Researcher: The target is the exonuclease domain of mouse mitochondrial oligoribonuclease: MVWVDLEMTGLDIEKDQIIEMACLITDSDLNILAEGPNLIIKQPDELLDSMSDWCKEHHGKSGLTKAVKESTVTLQQAEYEFLSFVRQQTPPGLCPLAGNSVHADKKFLDKHMPQFMKHLHYRIIDVSTVKELCRRWYPEDYEFAPKKAASHRALDDISESIKEL

The starting minibinder is: GPAMALVRFLFIIFNVQDESIRRQMERAAARGEDALERWARRVEAGEDDDEGETEEKRGFKRLLAKVIKHFLRLLRQ

The two are predicted to dock like this:
Amino acid sequence: MVWVDLEMTGLDIEKDQIIEMACLITDSDLNILAEGPNLIIKQPDELLDSMSDWCKEHHGKSGLTKAVKESTVTLQQAEYEFLSFVRQQTPPGLCPLAGNSVHADKKFLDKHMPQFMKHLHYRIIDVSTVKELCRRWYPEDYEFAPKKAASHRALDDISESIKEL
Amino acid sequence: GPAMALVRFLFIIFNVQDESIRRQMERAAARGEDALERWARRVEAGEDDDEGETEEKRGFKRLLAKVIKHFLRLLRQ
């Protein structure tokens, strides 16, 4: 399974762009087989300045906006590095994309990293689907599920959950 | 094994960080699916409470137990 997590300037596929991406590989038992790059992708200052107030605050607090302004990594270079990584670790067409709410990430990857996406199997493993089912099956007990901490970095939650085993 | 994979998956889905919960689920999953289901049944029955557990922690354990039982029944069909 190819686990990804993206940060974007927003959720509008027509105007928003990828600003951070991380990737890791697991087997079906969720053993980490390889840790991929974590790249911050350069975007124009005008795009960063045009983000919603929520995005400006969120990415400002995490330090991501500053890191994007300072980055020298282009989208094309990032795709090359992530594609090289997944080709090294996985057979073509075998591994699905996986992550939390990864259907949103997939929209952006299909548009902006089509060569990376051509290497993957067409199906996804979206853990938010299972979480939403549990919310509907056990609504009262679901209230006791912990909320995510305010810190927001690509794949940190998934990596920490696996590595602490 | 399938029991351990399920437990790891739930750790990701629900961001399980409580060390006591993680150890209990891992120990049960290491013994297999039947042991994991027995753990879940004890939790739902209130028979697996630790001393000094908060209601919040007990409620979360119940959620995980119900989800474990649900998935194990689906896998056995």
């Amino acid at each position: 399974m190819v686990w990804v997590d993206l940060e974007m300037t927003g959720l509008d596929i027509e105007k928003d762009q990828i600003i951070e991406m991380a990737c890791l590989i697991t087997d079906s038992d969720l053993n980490i087989l390889a840790e991929g790059p974590n790249l911050i992708i350069k975007q124009p200052d005008e795009l960063l300045d045009s983000m919603s107030d929520w995005c400006k605050e969120h990415h400002g607090k995490s330090g991501l906006t500053k890191a994007v302004k300072e980055s020298t990594v282009t989208l094309q270079q990032a795709e090359y590095e992530f594609l090289s990584f997944v080709r090294q670790q996985t057979p073509p067409g075998l591994c699905p994309l996986a992550g939390n709410s990864v259907h949103a990430d997939k929209k952006f990857l299909d548009k902006h990293m089509p060569q990376f996406m051509k290497h993957l199997h067409y199906r996804i493993i979206d853990v938010s689907t299972v979480k939403e089912l549990c919310r509907r099956w056990y609504p009262e007990d679901y209230e006791f599920a912990p909320k995510k901490a305010a810190s927001h970095r690509a794949l940190d939650d998934i990596s920490e959950s696996i590595k602490e085993l | 094994g399938p029991a351990m994979a399920l437990v790891r998956f739930l750790f990701i889905i629900f961001n399980v960080q409580d060390e006591s919960i993680r150890r209990q689920m891992e120990r049960a999953a290491a013994r297999g699916e039947d042991a994991l289901e027995r753990w879940a049944r004890r939790v739902e029955a209130g028979e697996d409470d630790d001393e000094g557990e908060t209601e919040e922690k007990r409620g979360f354990k119940r959620l995980l137990a119900k989800v474990i039982k649900h998935f194990l029944r689906l896998l056995r069909q």

Modeller: Every structure and effect described here comes from computational prediction, not measurement.

Researcher: Good or bad for binding: R8K/H70F? Binder R8 touches target L30 and hydrogen-bonds to N31 and the D29 backbone. Binder H70 touches target W137 and hydrogen-bonds to Y138.

Modeller: Neither, as predicted, so the starting design remains the parent. K8 trades the D29 bond for a salt bridge to target E164, while F70 keeps W137 but loses the Y138 bond. Gains and losses may cancel.

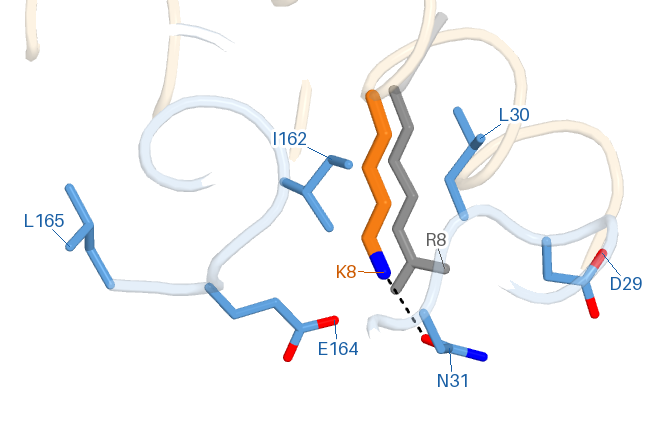
R8K, with the old side chain gray, the new one orange and target residues, including D29, N31 and E164, blue. Each close-up shows one of several predicted models, with close polar atoms joined by dashes; the text follows the consensus of the predictions, so the two can differ.

Researcher: L63W/H70L: good idea or bad idea? Binder L63 lies against target D141 and Y142, and H70 against W137 and Y138.

Modeller: Bad idea; predicted binding drops sharply. No reliable bound arrangement emerges, so crowding by tryptophan is only a guess.

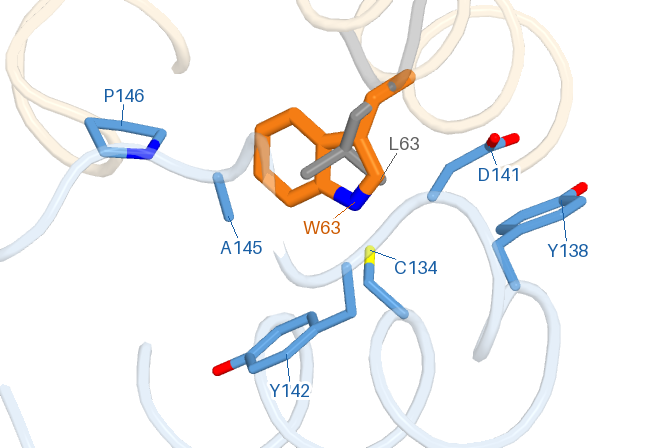
L63W beside target Y138, D141 and Y142.

Researcher: Is I13W/N15M/F60V a help, a hindrance or neither? Binder I13 meets target V130 and K131, N15 grazes P146 and S161, and F60 covers F144 through P146.

Modeller: A large predicted hindrance. The binder cannot be placed with confidence, leaving no contacts to show which mutation matters.

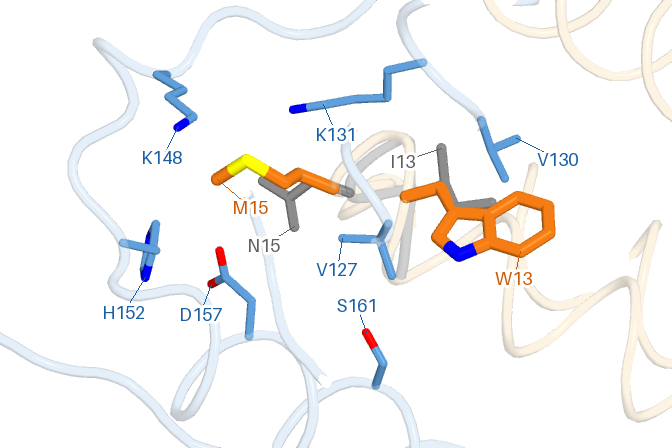
I13W and N15M with target V130, K131 and S161.

Researcher: Good or bad: E26I? In the binder's second helix, E26 touches target L165.

Modeller: Slightly good in the prediction, and this becomes the parent. I26 touches target E164, while binder R23 picks up L165. Removing a negative charge near E164 may ease repulsion.

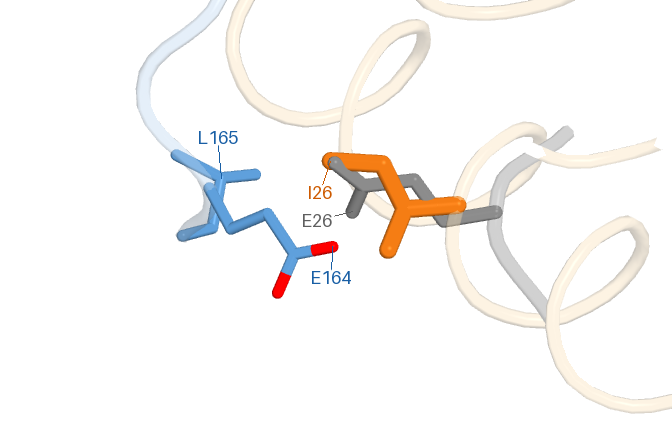
E26I beside target E164 and L165.

Researcher: F9L/L63F: good idea or bad? Binder F9 contacts target L30, V127 and V130; L63 contacts D141 and Y142.

Modeller: Neither, really. Modelled binding holds steady, and the parent stays. L9 keeps only V127, while F63 adds target C134, Y138 and A145. Broader packing at one position may offset thinner packing at the other.

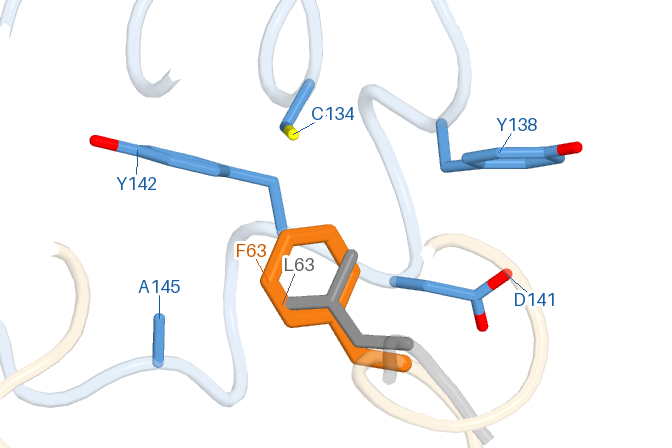
L63F among target C134, Y138, Y142 and A145.

Researcher: Your verdict on A5K/I12H/F60Y? Binder A5 touches target D29, I12 nestles among W3, V127, I158 and I162, and F60 covers F144 through P146.

Modeller: A large hindrance to predicted binding. K5 gains a salt bridge to D29 and Y60 keeps its neighbours, but H12 exchanges V127 and I162 for L30. Polar histidine in a hydrophobic patch is a plausible cause, though not isolated.

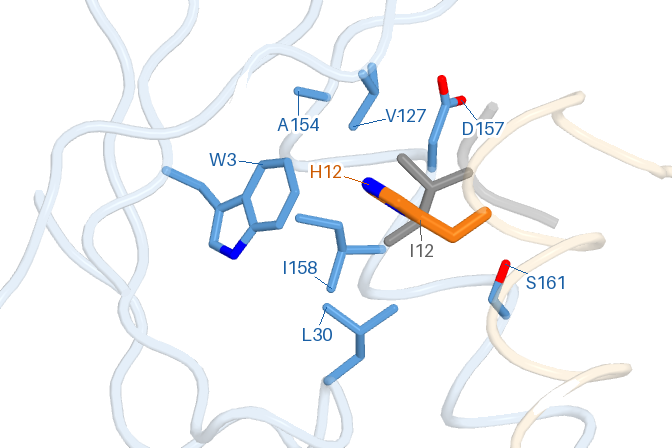
I12H among target W3, L30, V127 and I158.

Researcher: Good or bad: G1H/I12Y/E56W? Binder G1 skims target D29, I12 occupies that hydrophobic patch, and E56 touches F144.

Modeller: Bad, by the prediction. H1 makes a backbone hydrogen bond to D29, and W56 adds target E143. Y12 leaves I158 and I162 for A150, S151 and L155. Tyrosine may fit the patch poorly, but the other mutations could contribute.

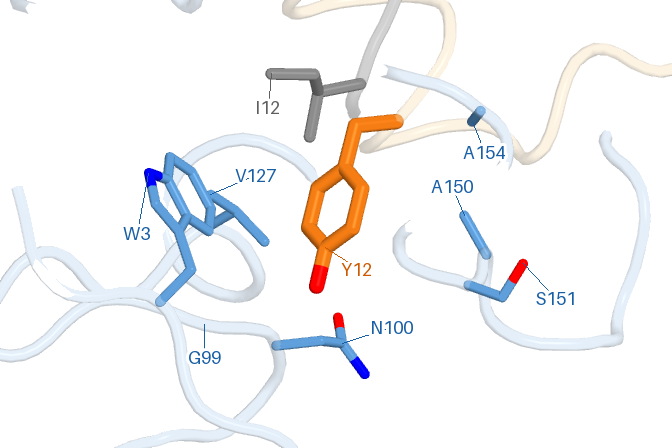
I12Y with target W3, V127, A150 and S151.

Researcher: F9L/I13T: good idea or bad? In the binder's first helix, both old residues touch target V127 and V130; F9 also reaches L30, and I13 reaches K131.

Modeller: Good idea; predicted affinity rises, making this the parent. L9 keeps L30, and T13 keeps V130 and K131. Binder F14 gains target A145, and F71 gains W137. Smaller side chains may let neighbours settle closer, though neither mutation appears alone.

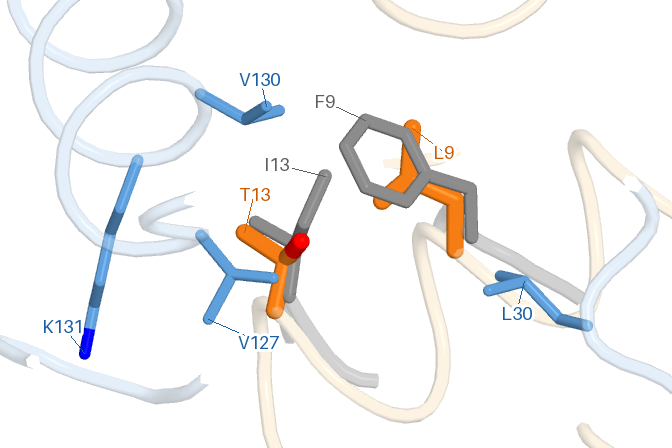
I13T and F9L against target L30, V127, V130 and K131.

Researcher: Does F14Q/Q17T/V67M help or hinder? Binder F14 rests on target K131, C134, Y142 and A145, Q17 brushes D157 and E160, and V67 touches C134.

Modeller: It hinders predicted binding greatly, with no dependable placement of the binder. Losing the well-packed F14 ring could be responsible, but no contacts confirm that.

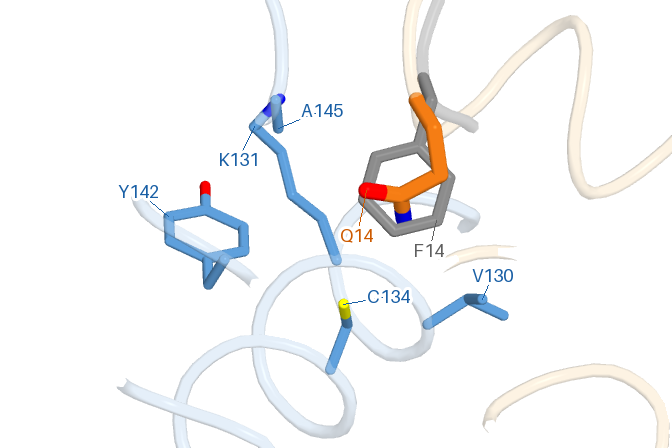
F14Q among target K131, C134, Y142 and A145.

Researcher: Good or bad: R8K/F11L/N15Y? Binder R8 engages target D29 through N31, F11 touches S161, and loop residue N15 hardly reaches P146 and D157.

Modeller: Good, as computed, and the parent takes all three. K8 keeps those contacts and adds target I162, L11 moves onto I158, and Y15 lies against A150, S151 and A154. Binder R23 also gains a salt bridge to target E164. Added hydrophobic packing may explain the improvement, with no single mutation earning the credit.

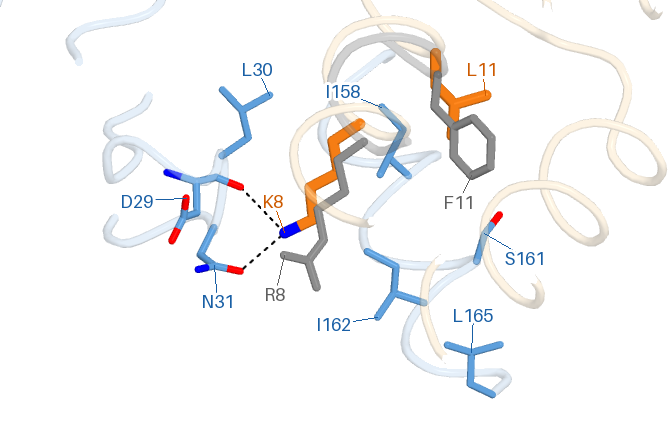
R8K and F11L with target D29, N31, I158 and I162.

Researcher: Y15S: good idea or bad? It removes the binder ring resting on target A150, S151 and A154.

Modeller: Neither; expected binding holds, and the parent keeps Y15. S15 hydrogen-bonds to the target backbone at A149 and A150, perhaps making up for the lost packing.

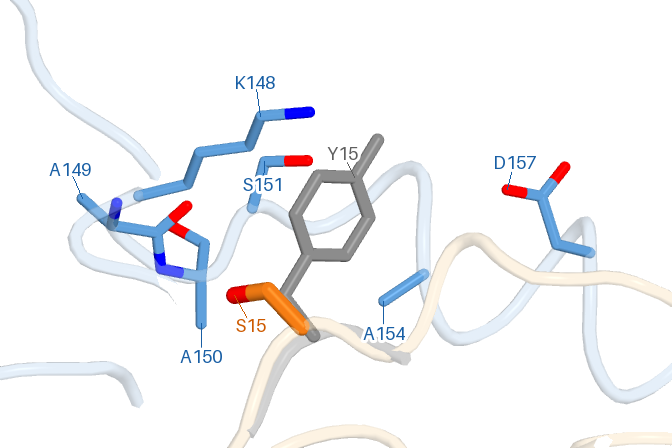
Y15S beside target A149, A150, S151 and A154.

Researcher: Your verdict on L75R? In the binder's fourth helix, L75 has no consistent target contact.

Modeller: Neither help nor hindrance is predicted, so the parent stays. R75 also lacks a stable target partner, which probably explains the tolerance.

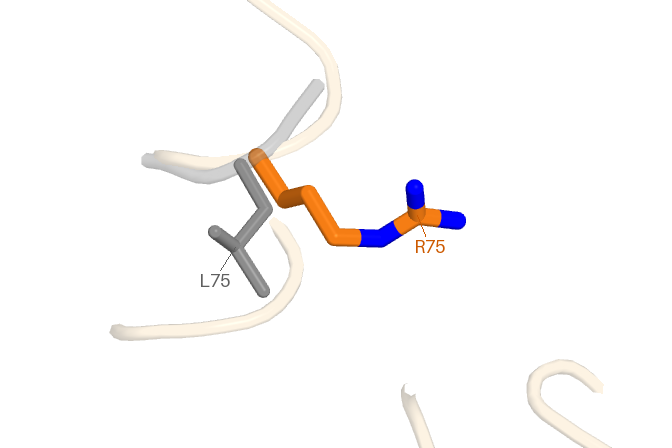
L75R, with no target residue near enough to draw.

Researcher: Good or bad: Q17W/R62G/K66F? Binder Q17 grazes target K148. Binder R62 and K66 both form salt bridges with target D141, and K66 also leans on Y138.

Modeller: Very bad in the prediction, with no trustworthy complex to inspect. Both positive partners of D141 disappear, and glycine may loosen the helix, but these explanations are inferences and W17 could also matter.

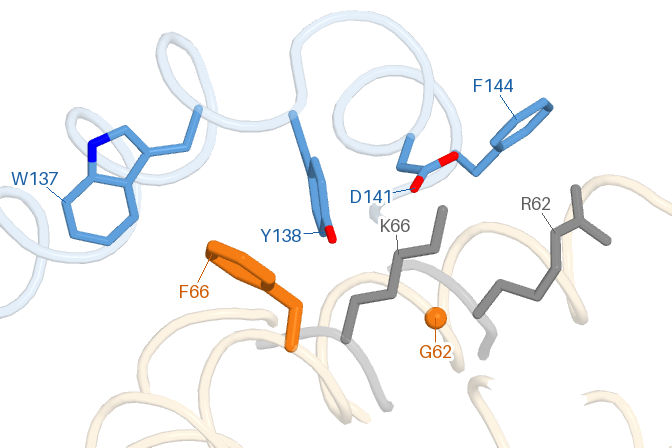
K66F and R62G near target Y138 and D141.

Researcher: G59M/R62I: good idea or bad? Binder G59 skims target D141 and F144, while R62 pairs with D141.

Modeller: Neither, really; predicted binding is about level, and the parent stays. M59 meets F144 as binder F60 loses it, and I62 scarcely reaches D141. The R62 salt bridge seems dispensable here, perhaps because K66 remains or M59 compensates.

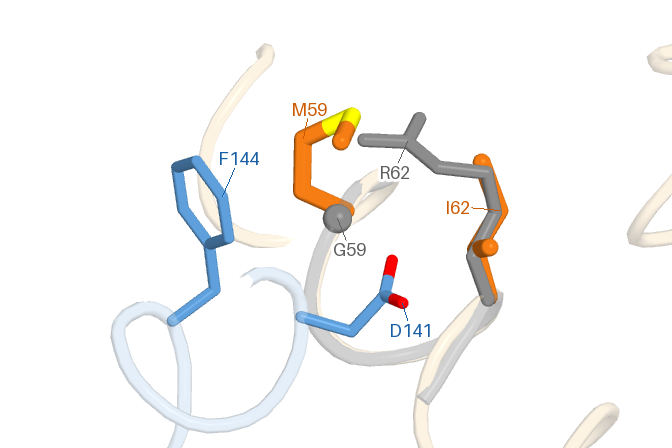
G59M and R62I beside target D141 and F144.

Researcher: Which design is best overall?

Modeller: The one carrying R8K/F9L/F11L/I13T/N15Y/E26I, predicted to bind far better than the start, with a confidently modelled interface: GPAMALVKLLLITFYVQDESIRRQMIRAAARGEDALERWARRVEAGEDDDEGETEEKRGFKRLLAKVIKHFLRLLRQ

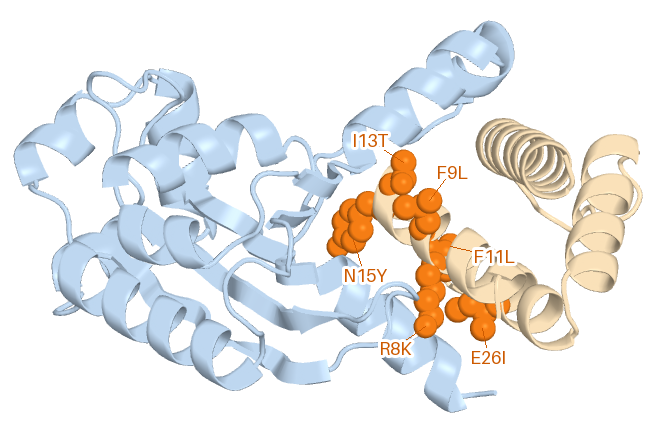
The final complex, with the target pale blue, the binder pale orange and side chains that differ from the start as orange spheres.

Researcher: What does this target want from a binder?

Modeller: The predictions favor aliphatic side chains on the binder's first helix: L9 against target V130, L11 against I158, and I12 among W3, L155 and I158. Beside them, small T13 meets V130 and K131, aromatic F14 covers C134 and Y142, and K8 hydrogen-bonds to D29 and N31. Binder position 15 accepts tyrosine packing or serine hydrogen bonds, and position 26 slightly prefers isoleucine to glutamate.

On the fourth helix, the favored design keeps F60 on target F144 through P146, L63 on Y142, H70 and F71 on W137, and positive charge near D141. The changes to avoid, each seen only in combination, are histidine or tyrosine at binder position 12, tryptophan at 13 or 63, glutamine at 14, and removing both charges at 62 and 66.